Student: The target is a GroES chaperone protein from an unclassified Caudoviricetes virus, possibly just one domain of it, and the binder is an 86-residue minibinder.

Target: MSFKPVNTFVIVKRREEDAKSQGGIIISGSVDKNIFTVVAKNDLVSFVEPGDTVIINIREAAEIDDVHFAVDAKHIFTKVAK

Starting binder: SEEEDAKVKAEVNPQAVDGFFDFFLENFEELLPRGPSNKRRRMQRLYARLKREGGDKMSDKEKLEVAREVALLTAIIIVREARARQ

In silico complex, binder last:
Amino acid sequence: MSFKPVNTFVIVKRREEDAKSQGGIIISGSVDKNIFTVVAKNDLVSFVEPGDTVIINIREAAEIDDVHFAVDAKHIFTKVAK
Amino acid sequence: SEEEDAKVKAEVNPQAVDGFFDFFLENFEELLPRGPSNKRRRMQRLYARLKREGGDKMSDKEKLEVAREVALLTAIIIVREARARQ
Repeated sequence: MSFKPVNTFVIVKRREEDAKSQGGIIISGSVDKNIFTVVAKNDLVSFVEPGDTVIINIREAAEIDDVHFAVDAKHIFTKVAK
Repeated sequence: SEEEDAKVKAEVNPQAVDGFFDFFLENFEELLPRGPSNKRRRMQRLYARLKREGGDKMSDKEKLEVAREVALLTAIIIVREARARQ
């Protein structure tokens, strides 16, 4: 699926394991629900790139579907570099 | 292990520091490593500092310094949990 975000919004997705756990028993601690992978951004956003693992303010995220969320870049707390 | 922890890197979004502190305070008990360790003691000190001082008593520079340490410790815990699921 191709997403074309506008303004400074970033499209993120839950990890596939966590998406499956959303409907069942949670395997690890609740902080995992705030961990996402960046899927798409536009050129106005420089803090993150597609593929980055990020921690977001889930309270500010808008659900697109079961696994995809839109969040303004200012509500991305950190990124975890590899 | 300490070698694996040393490879973990995290970057703080300067625009989101206050919200990140709220996240850390709200989730502190889940993030806190079990058992005595330097990482546990560091997290406890950060928690106490943020509870005592809050965002209003810290300069922007101090906030960034604290946020970087919180981000690194949080990222280490997240990576450890992800590896444990393997």

What is the site like?

Tutor: It includes a strand running through target F77, T78, K79 and V80, hydrophobic side chains such as V31, I35, F47 and I55, and charged ones such as R15, D32 and R59. The binder pairs a short strand with the target's and lays its second and fourth helices against the surface. All the structures and binding outcomes we discuss are computed, and none is measured. Each candidate is compared with the reference, the best design so far.

Student: Binder F23, in the second helix, rests against target V31, N34, I55 and F77. What does F23I do?

Tutor: It brings a large predicted loss, and the binder can no longer be placed reliably. There are no trustworthy new contacts to read, but isoleucine is probably too short to cover what the ring covers.

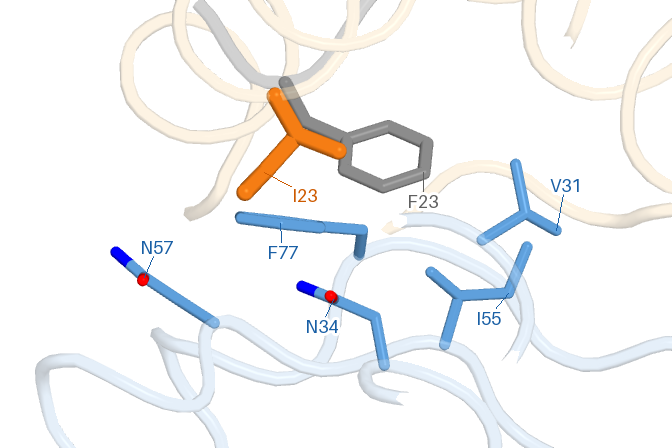
F23I near target V31, N34, I55 and F77, with the old side chain gray, the new one orange and target residues blue. The close-ups each come from a single predicted structure, whose polar contacts are dashed; the text goes by what most predictions agree on, which may be fewer bonds.

Student: Binder R85, in the fourth helix, forms salt bridges with target D18 and D32, hydrogen-bonds to S28 and lies near the positive R15. What about R85K?

Tutor: Computed binding is about the same. Lysine keeps the D32 bridge and touches I27, while the links to D18 and S28 go, so those seem dispensable. We keep arginine.

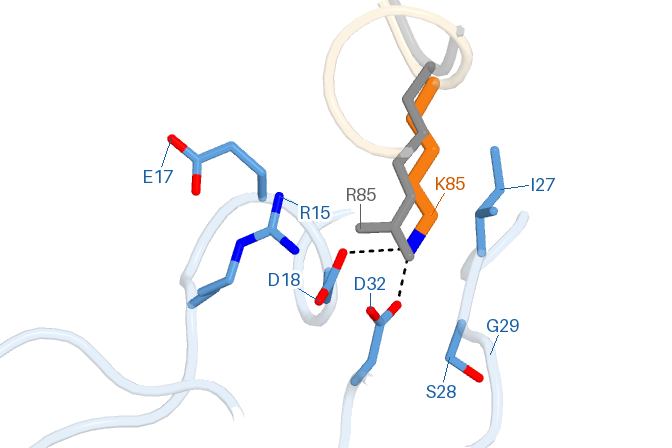
R85K with target R15, D18, I27, S28 and D32.

Student: Binder A16 sits in a loop against target F77. How does A16V fare?

Tutor: It is predicted to bind more weakly. Valine touches both F77 and K74, but binder Q15 loses its own contact with K74. The branched side chain may nudge the loop out of position.

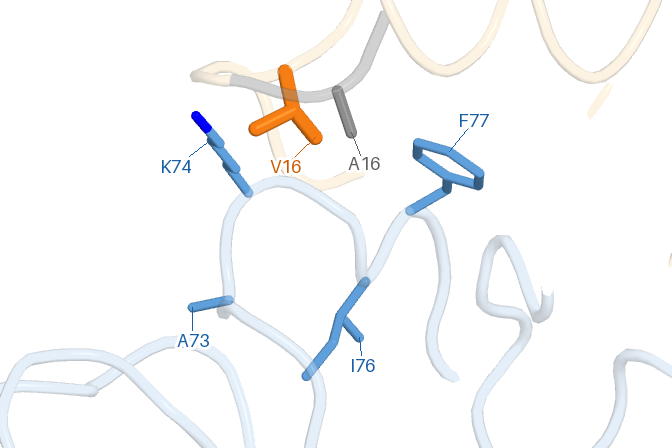
A16V beside target K74 and F77.

Student: Binder K9 makes a backbone hydrogen bond with target A81. What happens with K9E?

Tutor: The prediction hardly moves, and K9 stays. Glutamate makes the same bond, which involves only main-chain atoms, and that is presumably why reversing the charge matters so little.

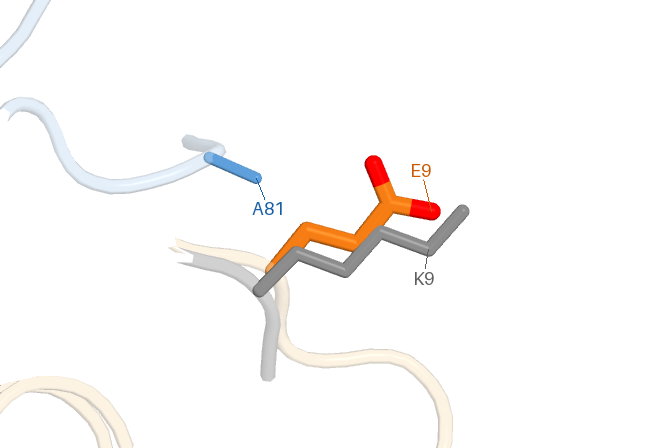
K9E next to target A81.

Student: Back at binder F23, with its contacts to V31, N34, I55 and F77, what about F23L?

Tutor: The calculation strongly disfavors it, and again finds no dependable binding arrangement. Leucine and isoleucine are both hydrophobic, so the patch seems to need the size or flat shape of the ring as well.

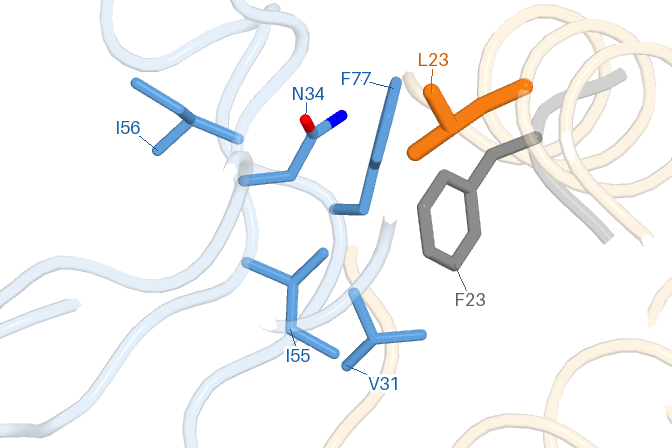
F23L among target V31, N34, I55 and F77.

Student: Binder N13, in a loop, touches target F47 and hydrogen-bonds to the backbone of A73 and I76, while its own backbone pairs with F77. What does N13E give?

Tutor: Computed binding goes down sharply, leaving the complex too uncertain to describe. Asparagine's amide can donate hydrogen bonds to backbone carbonyls. A charged glutamate cannot, and it is longer too, which probably explains the result.

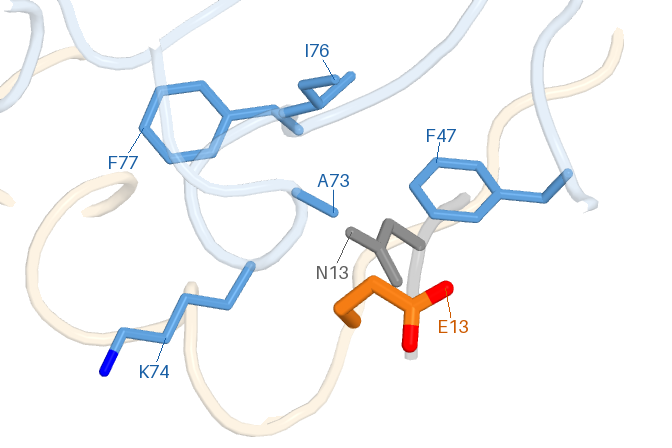
N13E with target F47, A73, I76 and F77.

Student: Binder E30, in the second helix, touches target S30 and hydrogen-bonds to it. And E30Q?

Tutor: It comes out level in the prediction and is not kept. Glutamine lies against target S28 and V31 instead, suggesting that neither the charge nor that hydrogen bond is essential.

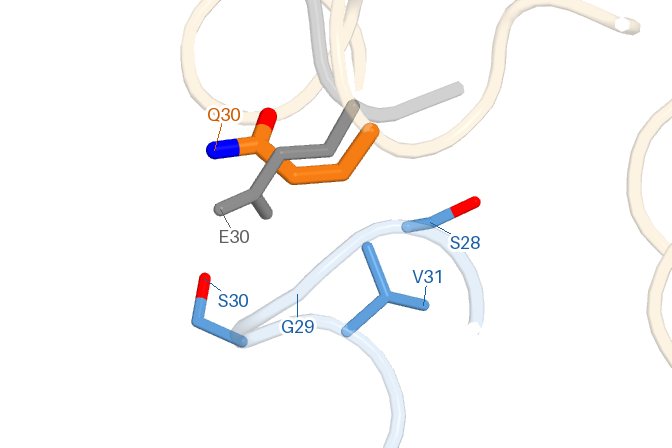
E30Q near target S28, S30 and V31.

Student: Take binder N13 again, beside F47 and bonded to A73, I76 and F77. How does N13Q compare?

Tutor: It is a predicted loss, though a milder one than with glutamate. Glutamine keeps the F47 contact and the bonds to A73 and I76, but the backbone pairing with F77 goes. The amide seems to suit the spot, while the extra length may displace the main chain.

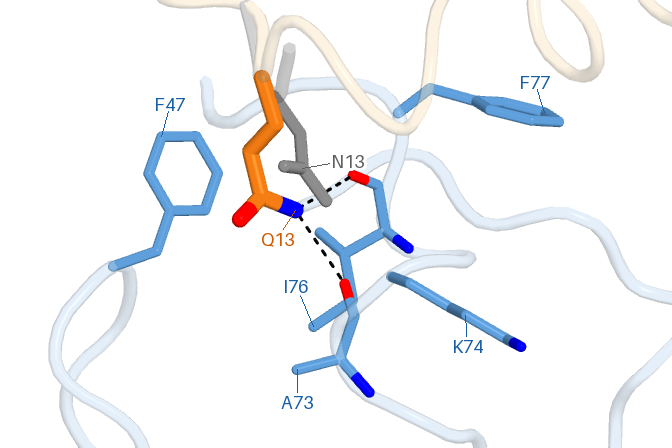
N13Q with target F47, A73, I76 and F77.

Student: Binder T74, in the fourth helix, only grazes target I55. What comes of T74I?

Tutor: It is predicted to bind much more tightly and becomes the reference. Isoleucine settles against I55. Elsewhere, binder I78 gains contact with target V80 and binder E11 with A81, while binder Q15 leaves K74 and binder A75 leaves V80. Swapping a hydroxyl for a larger hydrocarbon group probably fills out the hydrophobic patch.

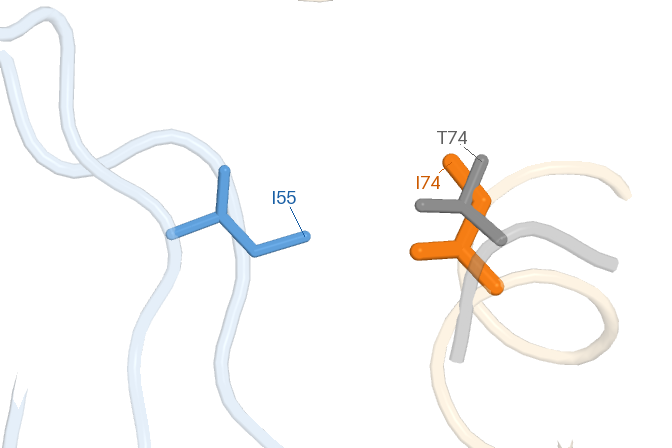
T74I beside target I55.

Student: Binder E11, in the strand, now touches target F47, K79 and A81, and has both a backbone hydrogen bond and a salt bridge with K79. What about E11Q?

Tutor: Predicted binding is essentially unchanged, so E11 stays. Glutamine loses the salt bridge and the A81 contact but keeps the rest. Strand pairing and packing appear to matter more here than charge.

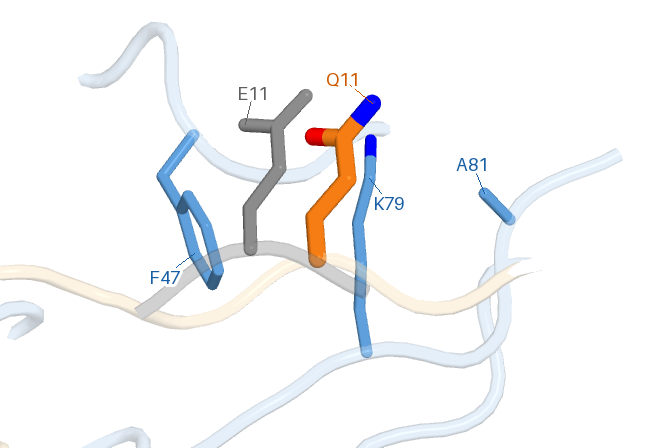
E11Q with target F47, K79 and A81.

Student: Binder F20, in the second helix, lies against target F77 and T78. How does F20L do?

Tutor: It comes out far behind in the prediction. Leucine reaches F77 but not T78, and other contacts slip, including binder N27 with target V31 and binder I78 with V80. The ring may help seat both helices.

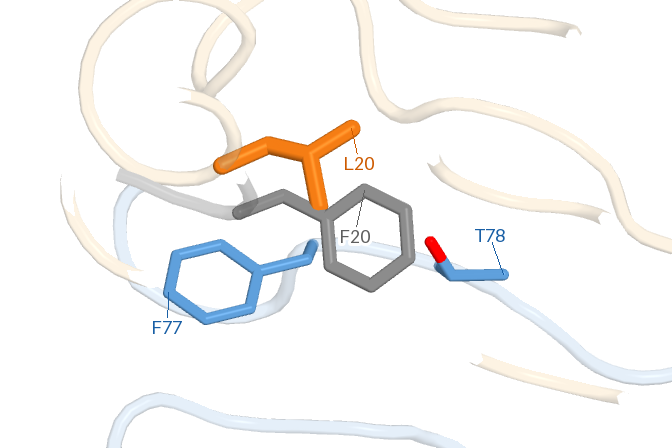
F20L next to target F77 and T78.

Student: Binder A10, in the strand, only brushes target K79, V80 and A81. What does A10I do?

Tutor: The calculation disfavors it. Isoleucine does make contact with V80, but binder I78 loses that residue and binder E11 loses A81. The added bulk may simply rearrange the packing, though these shifts do not clearly explain the loss.

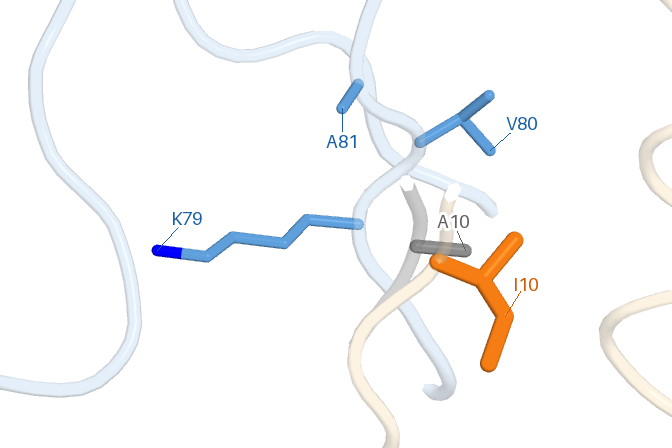
A10I alongside target K79, V80 and A81.

Student: Binder E81, in the fourth helix, sits close to target D32, another negative charge. And E81Q?

Tutor: There is no real predicted change, and it is not adopted. Glutamine makes only glancing contact with target R15 and D32. Any repulsion was probably weak, or offset by the nearby R15.

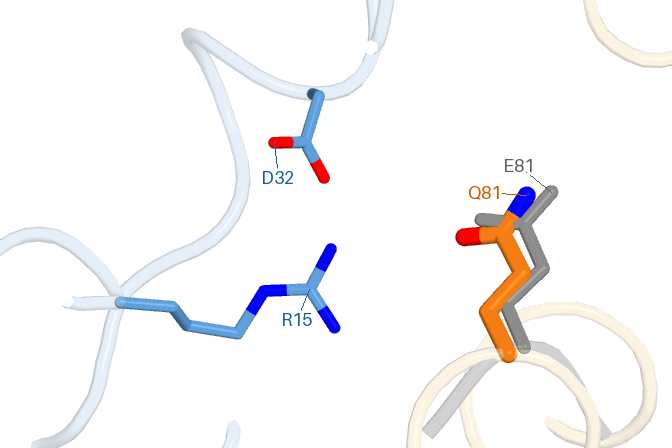
E81Q near target R15 and D32.

Student: Binder A71, in the same helix, touches target T78. What happens with A71M?

Tutor: Computed binding falls steeply. Methionine reaches both F77 and T78, but binder F20 loses T78 and binder N27 loses V31. The long side chain likely intrudes on space that F20 needs, so a new contact can cost more than it brings.

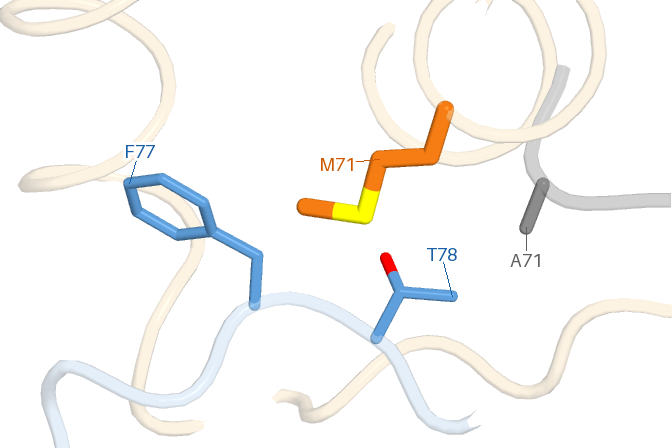
A71M with target F77 and T78.

Student: Returning to binder F20 and its contacts with F77 and T78, what about F20S?

Tutor: That is a large predicted loss. Serine touches only F77, while binder F23 loses target I55 and binder I78 loses V80. As with leucine, removing the ring seems to loosen the surrounding interface.

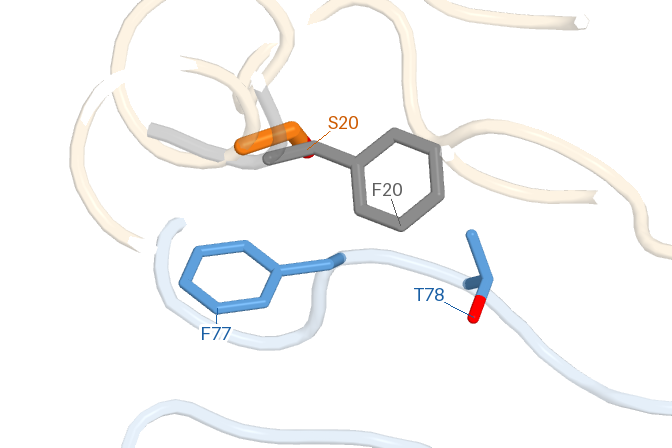
F20S next to target F77 and T78.

Student: Binder L31, in the second helix, rests on target V31. How does L31M fare?

Tutor: It is predicted to bind more weakly. Methionine still touches V31, while binder I78 loses V80, binder E11 loses A81 and binder A75 regains V80. The contacts offer no clear cause, though leucine's more compact shape may fit better.

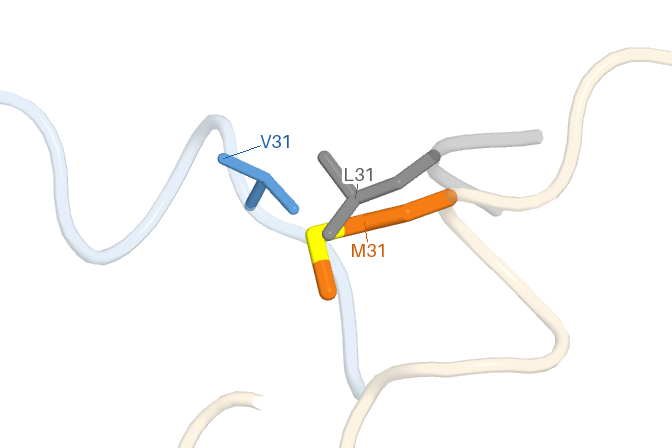
L31M beside target V31.

Student: Binder S37, in the third helix, has no lasting contact with the target. What does S37P do?

Tutor: It comes out ahead in the prediction and becomes the reference. Proline makes no lasting contact either. However, binder R34 takes over the salt bridge with target D32 from binder R85, and binder E30 moves near D32. Binder A75 also regains V80, and binder E11 loses A81. Proline restricts the backbone and may steady this stretch, but the contacts do not establish that.

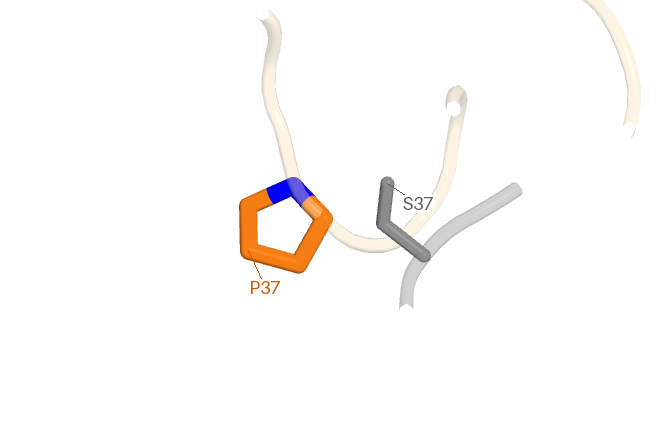
S37P, with no target residue close enough to be drawn.

Student: Which design is best overall?

Tutor: The one carrying T74I+S37P. It is predicted to bind much more tightly than the starting binder, and its interface is modelled with confidence.

Final binder: SEEEDAKVKAEVNPQAVDGFFDFFLENFEELLPRGPPNKRRRMQRLYARLKREGGDKMSDKEKLEVAREVALLIAIIIVREARARQ

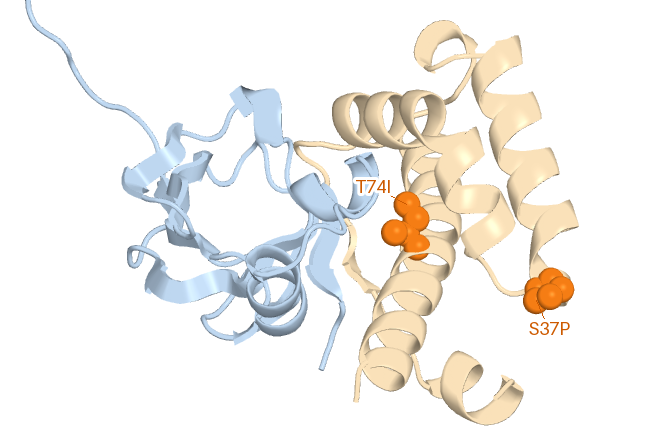
The whole final complex, with the target pale blue, the binder pale orange and the side chains that differ from the start as orange spheres.

Student: So what does this target want from a binder?

Tutor: The predictions favor a closely fitted hydrophobic core. That means phenylalanine at binder 20, against target F77 and T78, and at binder 23, against V31, N34, I55 and F77. They favor isoleucine over threonine at binder 74, facing I55, and leucine over methionine at binder 31, facing V31. Binder I78 also lies in this core, though no candidate tests it.

Along the target's strand, the modelled interface uses backbone pairing from binder 9, 11 and 13, and asparagine is preferred at 13 for its short, hydrogen-donating amide. Away from the interface, proline is favored at binder 37.

The calculation disfavors smaller replacements for either phenylalanine, longer side chains at binder 13, and the bulkier residues tried in place of alanine at binder 10, 16 and 71. The swaps at binder 9, 11, 30, 81 and 85 make little predicted difference, so the predictions favor attending to shape and backbone hydrogen bonds before adjusting those charges.